# Mutating a minibinder against a YbgC/FadM thioesterase

The binder covers an exposed strand edge, an adjoining loop and a neighboring helix on its target, a bacterial YbgC/FadM family acyl-CoA thioesterase. This 64-residue minibinder pairs its first strand with that edge and rests its first helix against the target's helix.

Target sequence: MQFRVYYEDTDAGGVVYHGRYLGFFERGRTEYFRERGFSVQELHDEGTIFPVVRMEIDFRYPARLDDLVQVEVEIASVGNTSFTLLQKLIRVTDEKLLSEAKVTLVCVSEEMKPKRLPTWLKELAGGV

Starting binder: SRAFQARMAYYIVPRPGGRYEFLLKVTALTREEARRFAEDFVRWFRRKFPWVDEIVVELEGLLN

The predicted pose of the binder on its target:
């Protein structure tokens, strides 16, 4: 998924606020699953929610105003009720790795109780 | 060095009474840089999630 960095993402000096990276990574994983047939709206309508419970982010180079960036997503591991993604924020123009994240999500019900991951997620991961 | 500004990790920890604690760990080249990063991030985070009561911050400087 590619998108442009706008003024709303940056401080007065054109540097992206570090908290904004969380939104960039979220957009990336949302579209990753959509492209594979699993929309957030459909999962939510079925009572399945995937909150983030842990995130580790390395900030390597600042993202800046007017950068074109790409978020890449890879499934790193799959447990019974949780899974971990590796995500990268890459500047498209020079392919520079700006940031990378390890994101752990848990499958929960509408009552926020952990439940087993859906079979399609385990199949998508291919036995990681 | 050349490819490192900071590392941030956060965890959401359930506490008794249905509350959730937010733990933030920040690593930078110096502890002072880690502190400034954490302060800026927490200010942003509280604006986005004003319902969070409890944020615990741990800082690490690689050089000190």
């Amino acid at each position: 998924m590619q998108f442009r960095v706008y003024y709303e993402d940056t401080d007065a000096g054109g540097v992206v606020y570090h908290g904004r990276y969380l939104g960039f990574f979220e957009r990336g994983r949302t579209e990753y699953f959509r492209e594979r047939g699993f929309s957030v709206q459909e999962l939510h309508d079925e009572g399945t929610i995937f909150p983030v419970v842990r995130m580790e982010i390395d900030f390597r180079y600042p993202a800046r105003l007017d950068d074109l960036v790409q978020v890449e997503v890879e499934i790193a591991s799959v447990g019974n009720t949780s899974f971990t993604l590796l995500q990268k924020l890459i500047r498209v123009t020079d392919e520079k790795l700006l940031s990378e994240a390890k994101v752990t999500l848990v499958c929960v019900s509408e009552e926020m109780k952990p439940k087993r991951l859906p079979t399609w997620l385990k199949e998508l991961a291919g036995g990681v | 060095s050349r490819a490192f500004q900071a590392r941030m990790a956060y965890y959401i920890v359930p506490r008794p009474g249905g509350r959730y604690e937010f733990l933030l760990k920040v690593t930078a080249l110096t502890r002072e840089e880690a502190r400034r990063f954490a302060e800026d991030f927490v200010r942003w985070f509280r604006r986005k999630f004003p319902w969070v009561d409890e944020i615990v911050v741990e800082l690490e400087g690689l050089l000190n």

Every structure here, and every gain, loss or unchanged result, is a computational estimate rather than a measurement. Each variant mutates the best design so far and is compared with it.

## F37L

The binder's helix residue F37 lies against target H18 and F59. What does a smaller leucine do there?

It is predicted to stabilize the complex and is carried forward. L37 touches only H18, while binder Q5 gains a hydrogen bond to that histidine and binder A6 settles against target F59. Less bulk may let these neighbors approach.

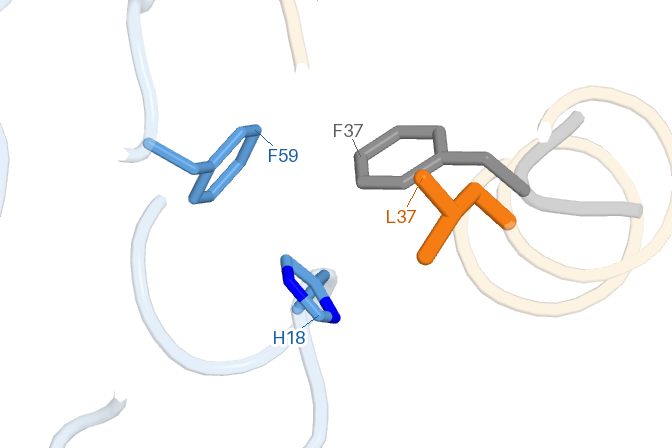
F37L beside target H18 and F59, with the old side chain gray, the new one orange and target residues blue. Dashes in these pictures mark polar contacts in a single prediction; only those that persist from model to model count as bonds in the text.

## A3V

In the binder's opening loop, A3 touches target Y61 and forms a backbone hydrogen bond to target R60. How does valine compare?

The two rank about equally, so alanine stays. Valine keeps the Y61 contact without the hydrogen bond, suggesting that this bond is dispensable.

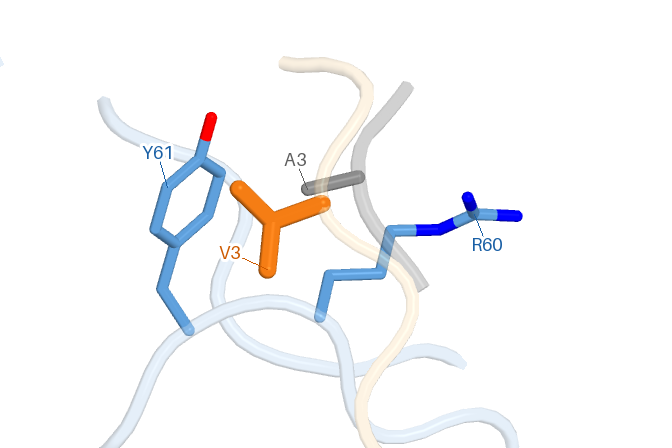
A3V near target R60 and Y61.

## R7E

Binder strand residue R7 forms a salt bridge with target D58. What if its charge is reversed?

The score hardly moves, and arginine remains. Glutamate sits near the like-charged D58, but binder F4 gains contacts with target H18 and Y21, possibly offsetting the repulsion.

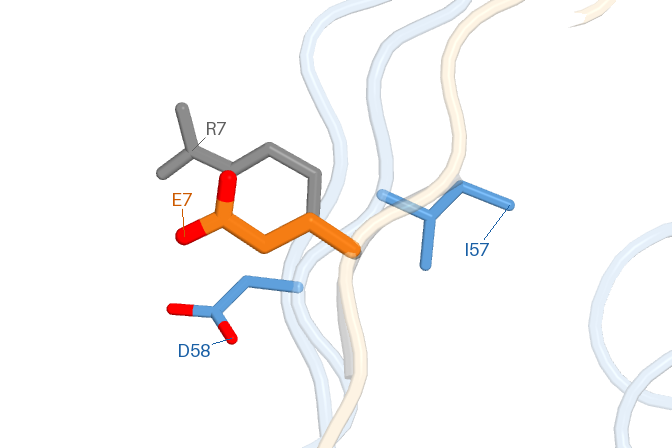
R7E opposite target I57 and D58.

## A9I, Y10F and F41I

On the binder's strand, A9 touches target E56, and Y10 meets target V52 and M55. On its helix, F41 contacts target H18, G19 and F59. What happens when all three change?

Predicted stability is about the same, and none is kept. I9 still touches E56, F10 retains M55 and its backbone pairing, and I41 keeps only H18. New contacts elsewhere, including binder M8 with target M55, may compensate.

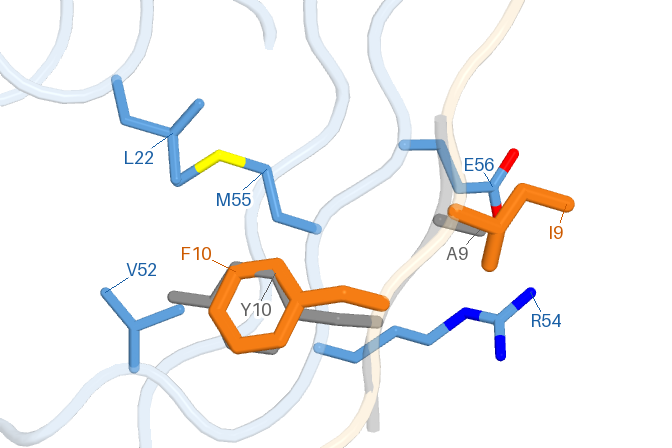
Y10F and A9I among target L22, V52, R54, M55 and E56.

## M8N and W44Y

Binder M8 pairs with target I57 along the strand and touches target L22, while binder helix residue W44 covers target G19 and L22. Can more polar residues serve here?

This variant is far inferior by the score. The binder shifts and N8 has no lasting contact, although Y44 keeps L22 and hydrogen-bonds to target E26. Asparagine probably suits this hydrophobic strand site poorly, but the two effects cannot be separated.

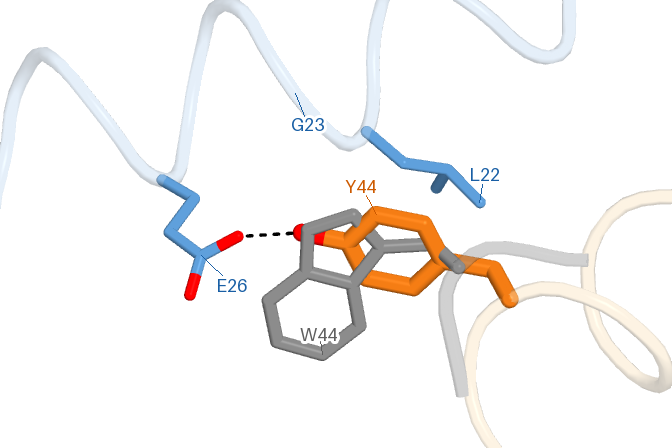
W44Y near target L22, G23 and E26, with the old binder overlaid on the new pose.

## A3R, Q5I and R7L

Binder A3 meets target R60 and Y61, Q5 in the same loop hydrogen-bonds to target H18 and F59, and binder R7 pairs with target D58. What follows from replacing them together?

The mutations are predicted to destabilize the complex greatly. The binder cannot be placed reliably, so contacts offer no explanation and no single mutation can be blamed.

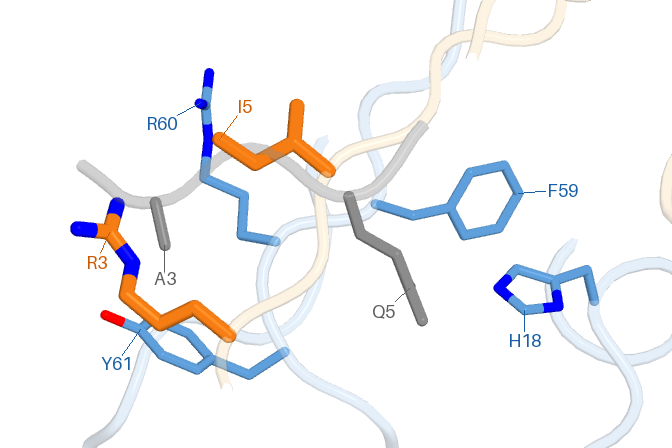
A3R and Q5I overlaid on the earlier design's pose, near target H18, F59, R60 and Y61.

## F4R

In the best design so far, loop residue F4 only grazes target F59. Does an arginine there matter?

It does: the variant is inferior by the score. R4 brushes target F59 and R60, while binder A3 and Q5 lose hydrogen bonds. A positive charge near R60 may unsettle the loop.

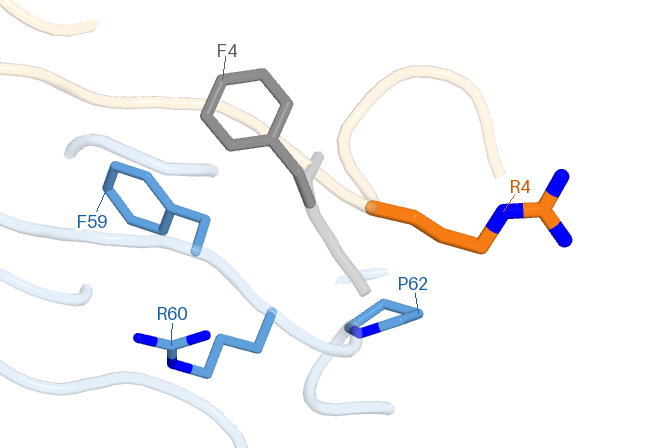
F4R near target F59, R60 and P62, with the old binder overlaid on the new pose.

## Y11E and D40N

Binder strand residue Y11 leans on target R54, and binder helix residue D40 hydrogen-bonds to the backbone of target H18 and G19. What comes of adding one negative charge and removing another?

The pair is superior by the score, and both mutations are kept. E11 still touches R54, while N40 has no steady partner. Glutamate may complement the arginine's charge, though no salt bridge appears and the contacts do not explain the gain.

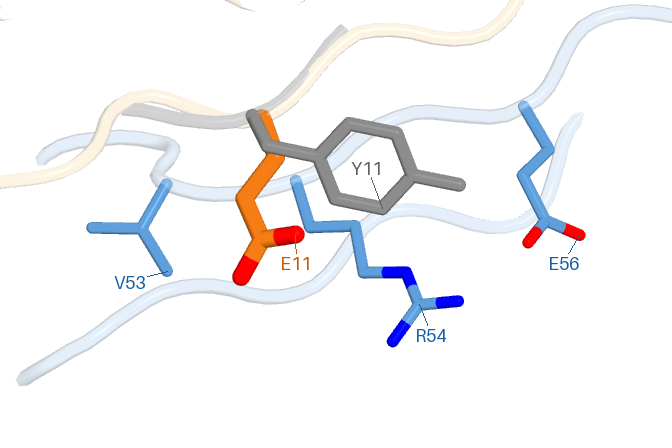
Y11E beside target V53, R54 and E56.

## E33R, N40Q and F49N

The binder's helix residues E33 and N40 and loop residue F49 all lack steady target contacts. Does changing them make a difference?

Together they are predicted to stabilize the complex, and all are carried forward. Q40 touches target Y17 and hydrogen-bonds to the backbone of target H18 and G19, plausibly through its longer reach. R33 grazes H18, and N49 stays unengaged. Binder F4 also settles against target H18 and F59, so the credit belongs to the set.

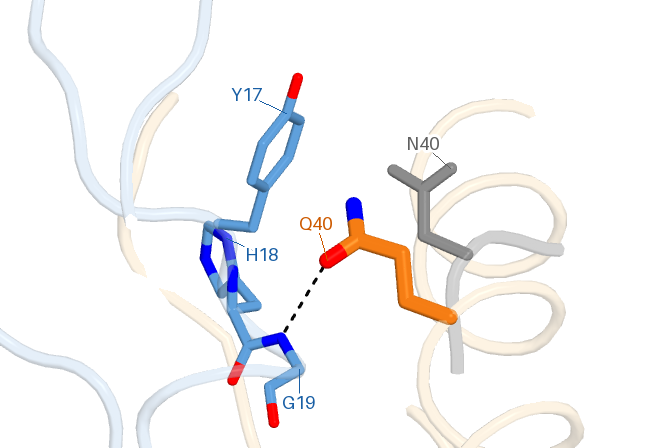
N40Q beside target Y17, H18 and G19.

## I12W and W51L

Binder strand residue I12 pairs with target V53, and binder loop residue W51 rests on target M112. What if the first grows and the second shrinks?

Destabilization is predicted. W12 preserves the V53 contacts, whereas L51 loses M112. Leucine may be too short, though the bulk of W12 could also contribute.

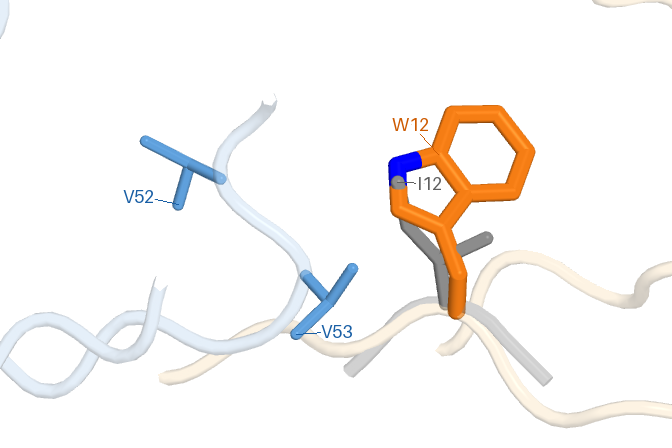
I12W next to target V52 and V53.

## R7Y

Binder R7 now forms salt bridges with both target E56 and D58. How does tyrosine fare in its place?

By the score, it is far inferior. Y7 touches E56 without either bridge, and binder F4 loses target H18 and F59. Since R7E is tolerated in an earlier design where F4 gains contacts, the cost may reflect the loop's rearrangement as well as the lost charge.

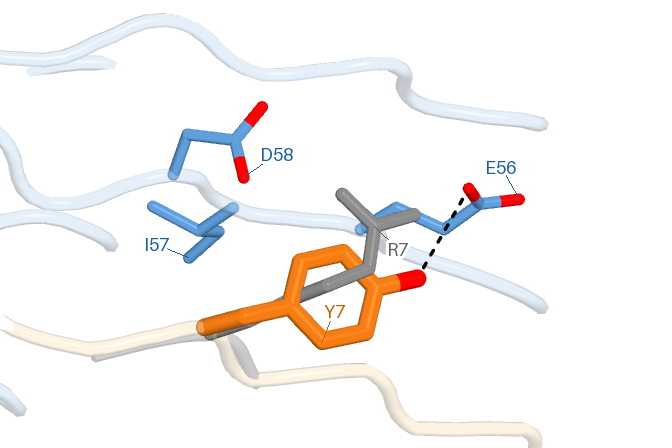
R7Y opposite target E56, I57 and D58.

## Q5R

Binder Q5 now lies against target R60. What does arginine bring to this loop position?

Predicted stability barely changes, so glutamine stays. R5 forms a salt bridge with target D58 but approaches the positive R60, and the effects may cancel.

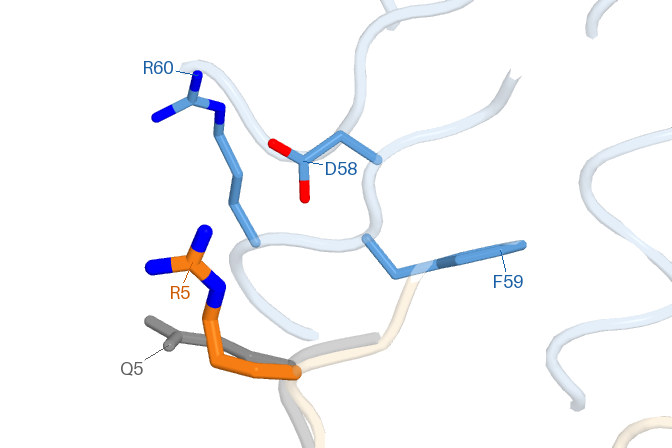
Q5R near target D58, F59 and R60.

## F4V and A6L

Binder F4 now nestles among target H18, Y21 and F59 through P62, while binder strand residue A6 pairs with F59. Can bulk move from one position to the other?

A large destabilization is predicted. L6 keeps the pairing and reaches H18, but V4 touches only target D58 and R60. Losing the ring's broad contact is a likely cause, although leucine may share the blame.

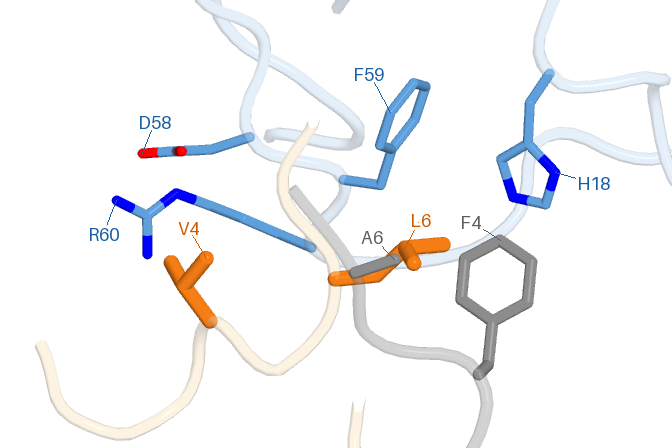
F4V and A6L near target H18, D58, F59 and R60, with the old binder overlaid on the new pose.

## F4M

Can flexible, hydrophobic methionine stand in for binder F4 among target H18, Y21 and F59?

This mutation alone is far inferior by the score. M4 merely skims target F59 and R60, suggesting that the site favors a flat aromatic ring over hydrophobicity alone.

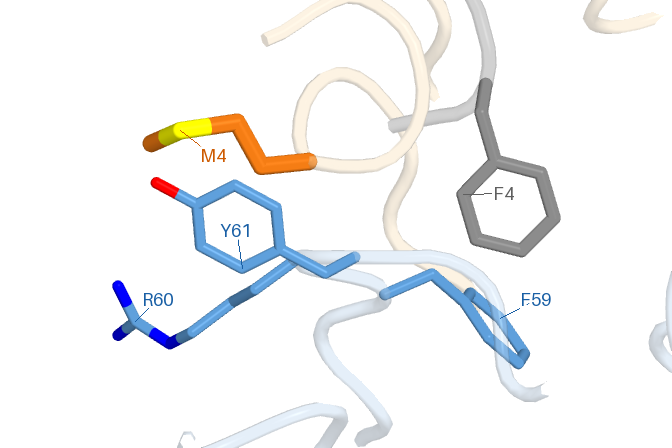
F4M near target F59, R60 and Y61, with the old binder overlaid on the new pose.

## F4I, M8H and F41L

Binder F4 occupies that same site, M8 touches target M55 and I57, and binder F41 spans target H18, G19, L22 and F59. How does the complex respond to changing all three?

It is predicted to be much less stable. I4 touches only target D58 and L41 only H18, while H8 keeps the strand pairing. The result fits the other losses of F4, without isolating that cause.

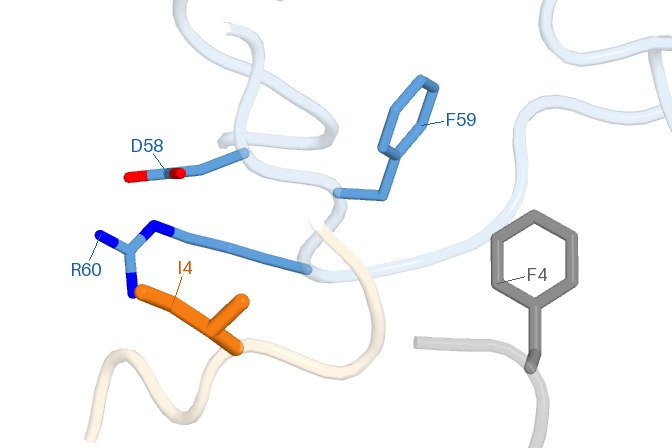
F4I near target D58, F59 and R60, with the old binder overlaid on the new pose.

## R7Y and R33M

Binder R7 bridges target E56 and D58, while binder R33 just reaches target H18. What if both arginines go?

The result is far inferior by the score. Y7 hydrogen-bonds to E56, M33 has no lasting contact, and binder F4 again loses contacts. R7Y alone also causes a large drop, so it may be explanation enough.

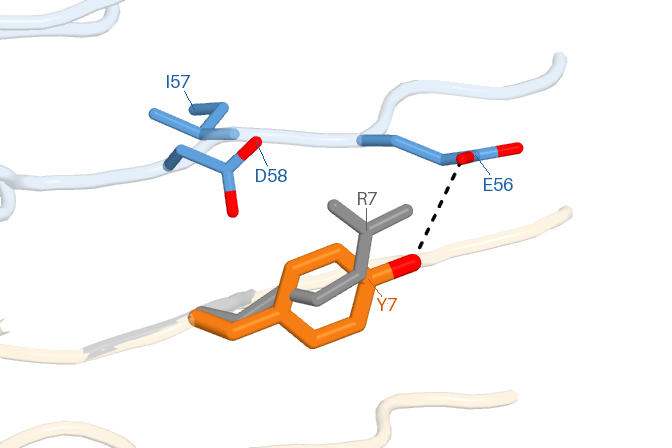
R7Y beside target E56, I57 and D58.

## What the target wants

The best design overall carries Y11E, E33R, F37L, D40Q and F49N. It is far superior to the start by the score, and its interface is predicted with confidence.

Final binder: SRAFQARMAYEIVPRPGGRYEFLLKVTALTRERARRLAEQFVRWFRRKNPWVDEIVVELEGLLN

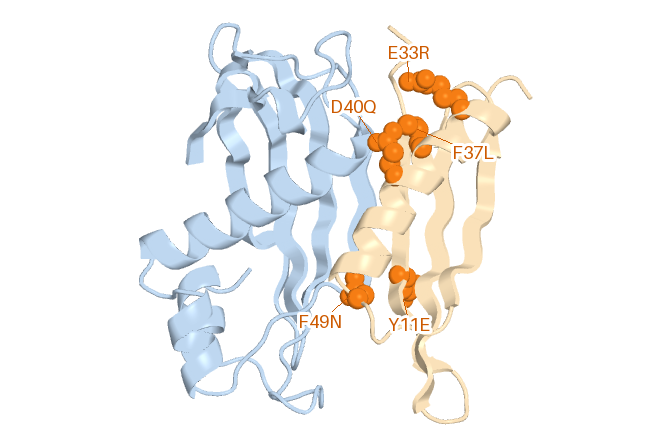
The final complex, with the target pale blue, the binder pale orange and side chains that differ from the start as orange spheres.

The predictions favor a binder strand whose positions 6, 8, 10 and 12 pair with the backbone of target F59, I57, M55 and V53. They favor phenylalanine at binder position 4, arginine at 7 facing target E56 and D58, and probably a hydrophobic residue at 8.

On the binder's helix, they favor leucine at 37 and, less certainly, glutamine at 40 to reach the backbone of target H18 and G19. Binder F41 and W44 cover the target's helix, binder K48 pairs with target E26, and binder loop residue W51 reaches target M112.

The clearest changes to avoid in this design are replacing F4 with a nonaromatic residue and putting tyrosine at 7. Polar residues at 8 and a smaller residue at 51 are also suspect, though that evidence comes only from combined mutations.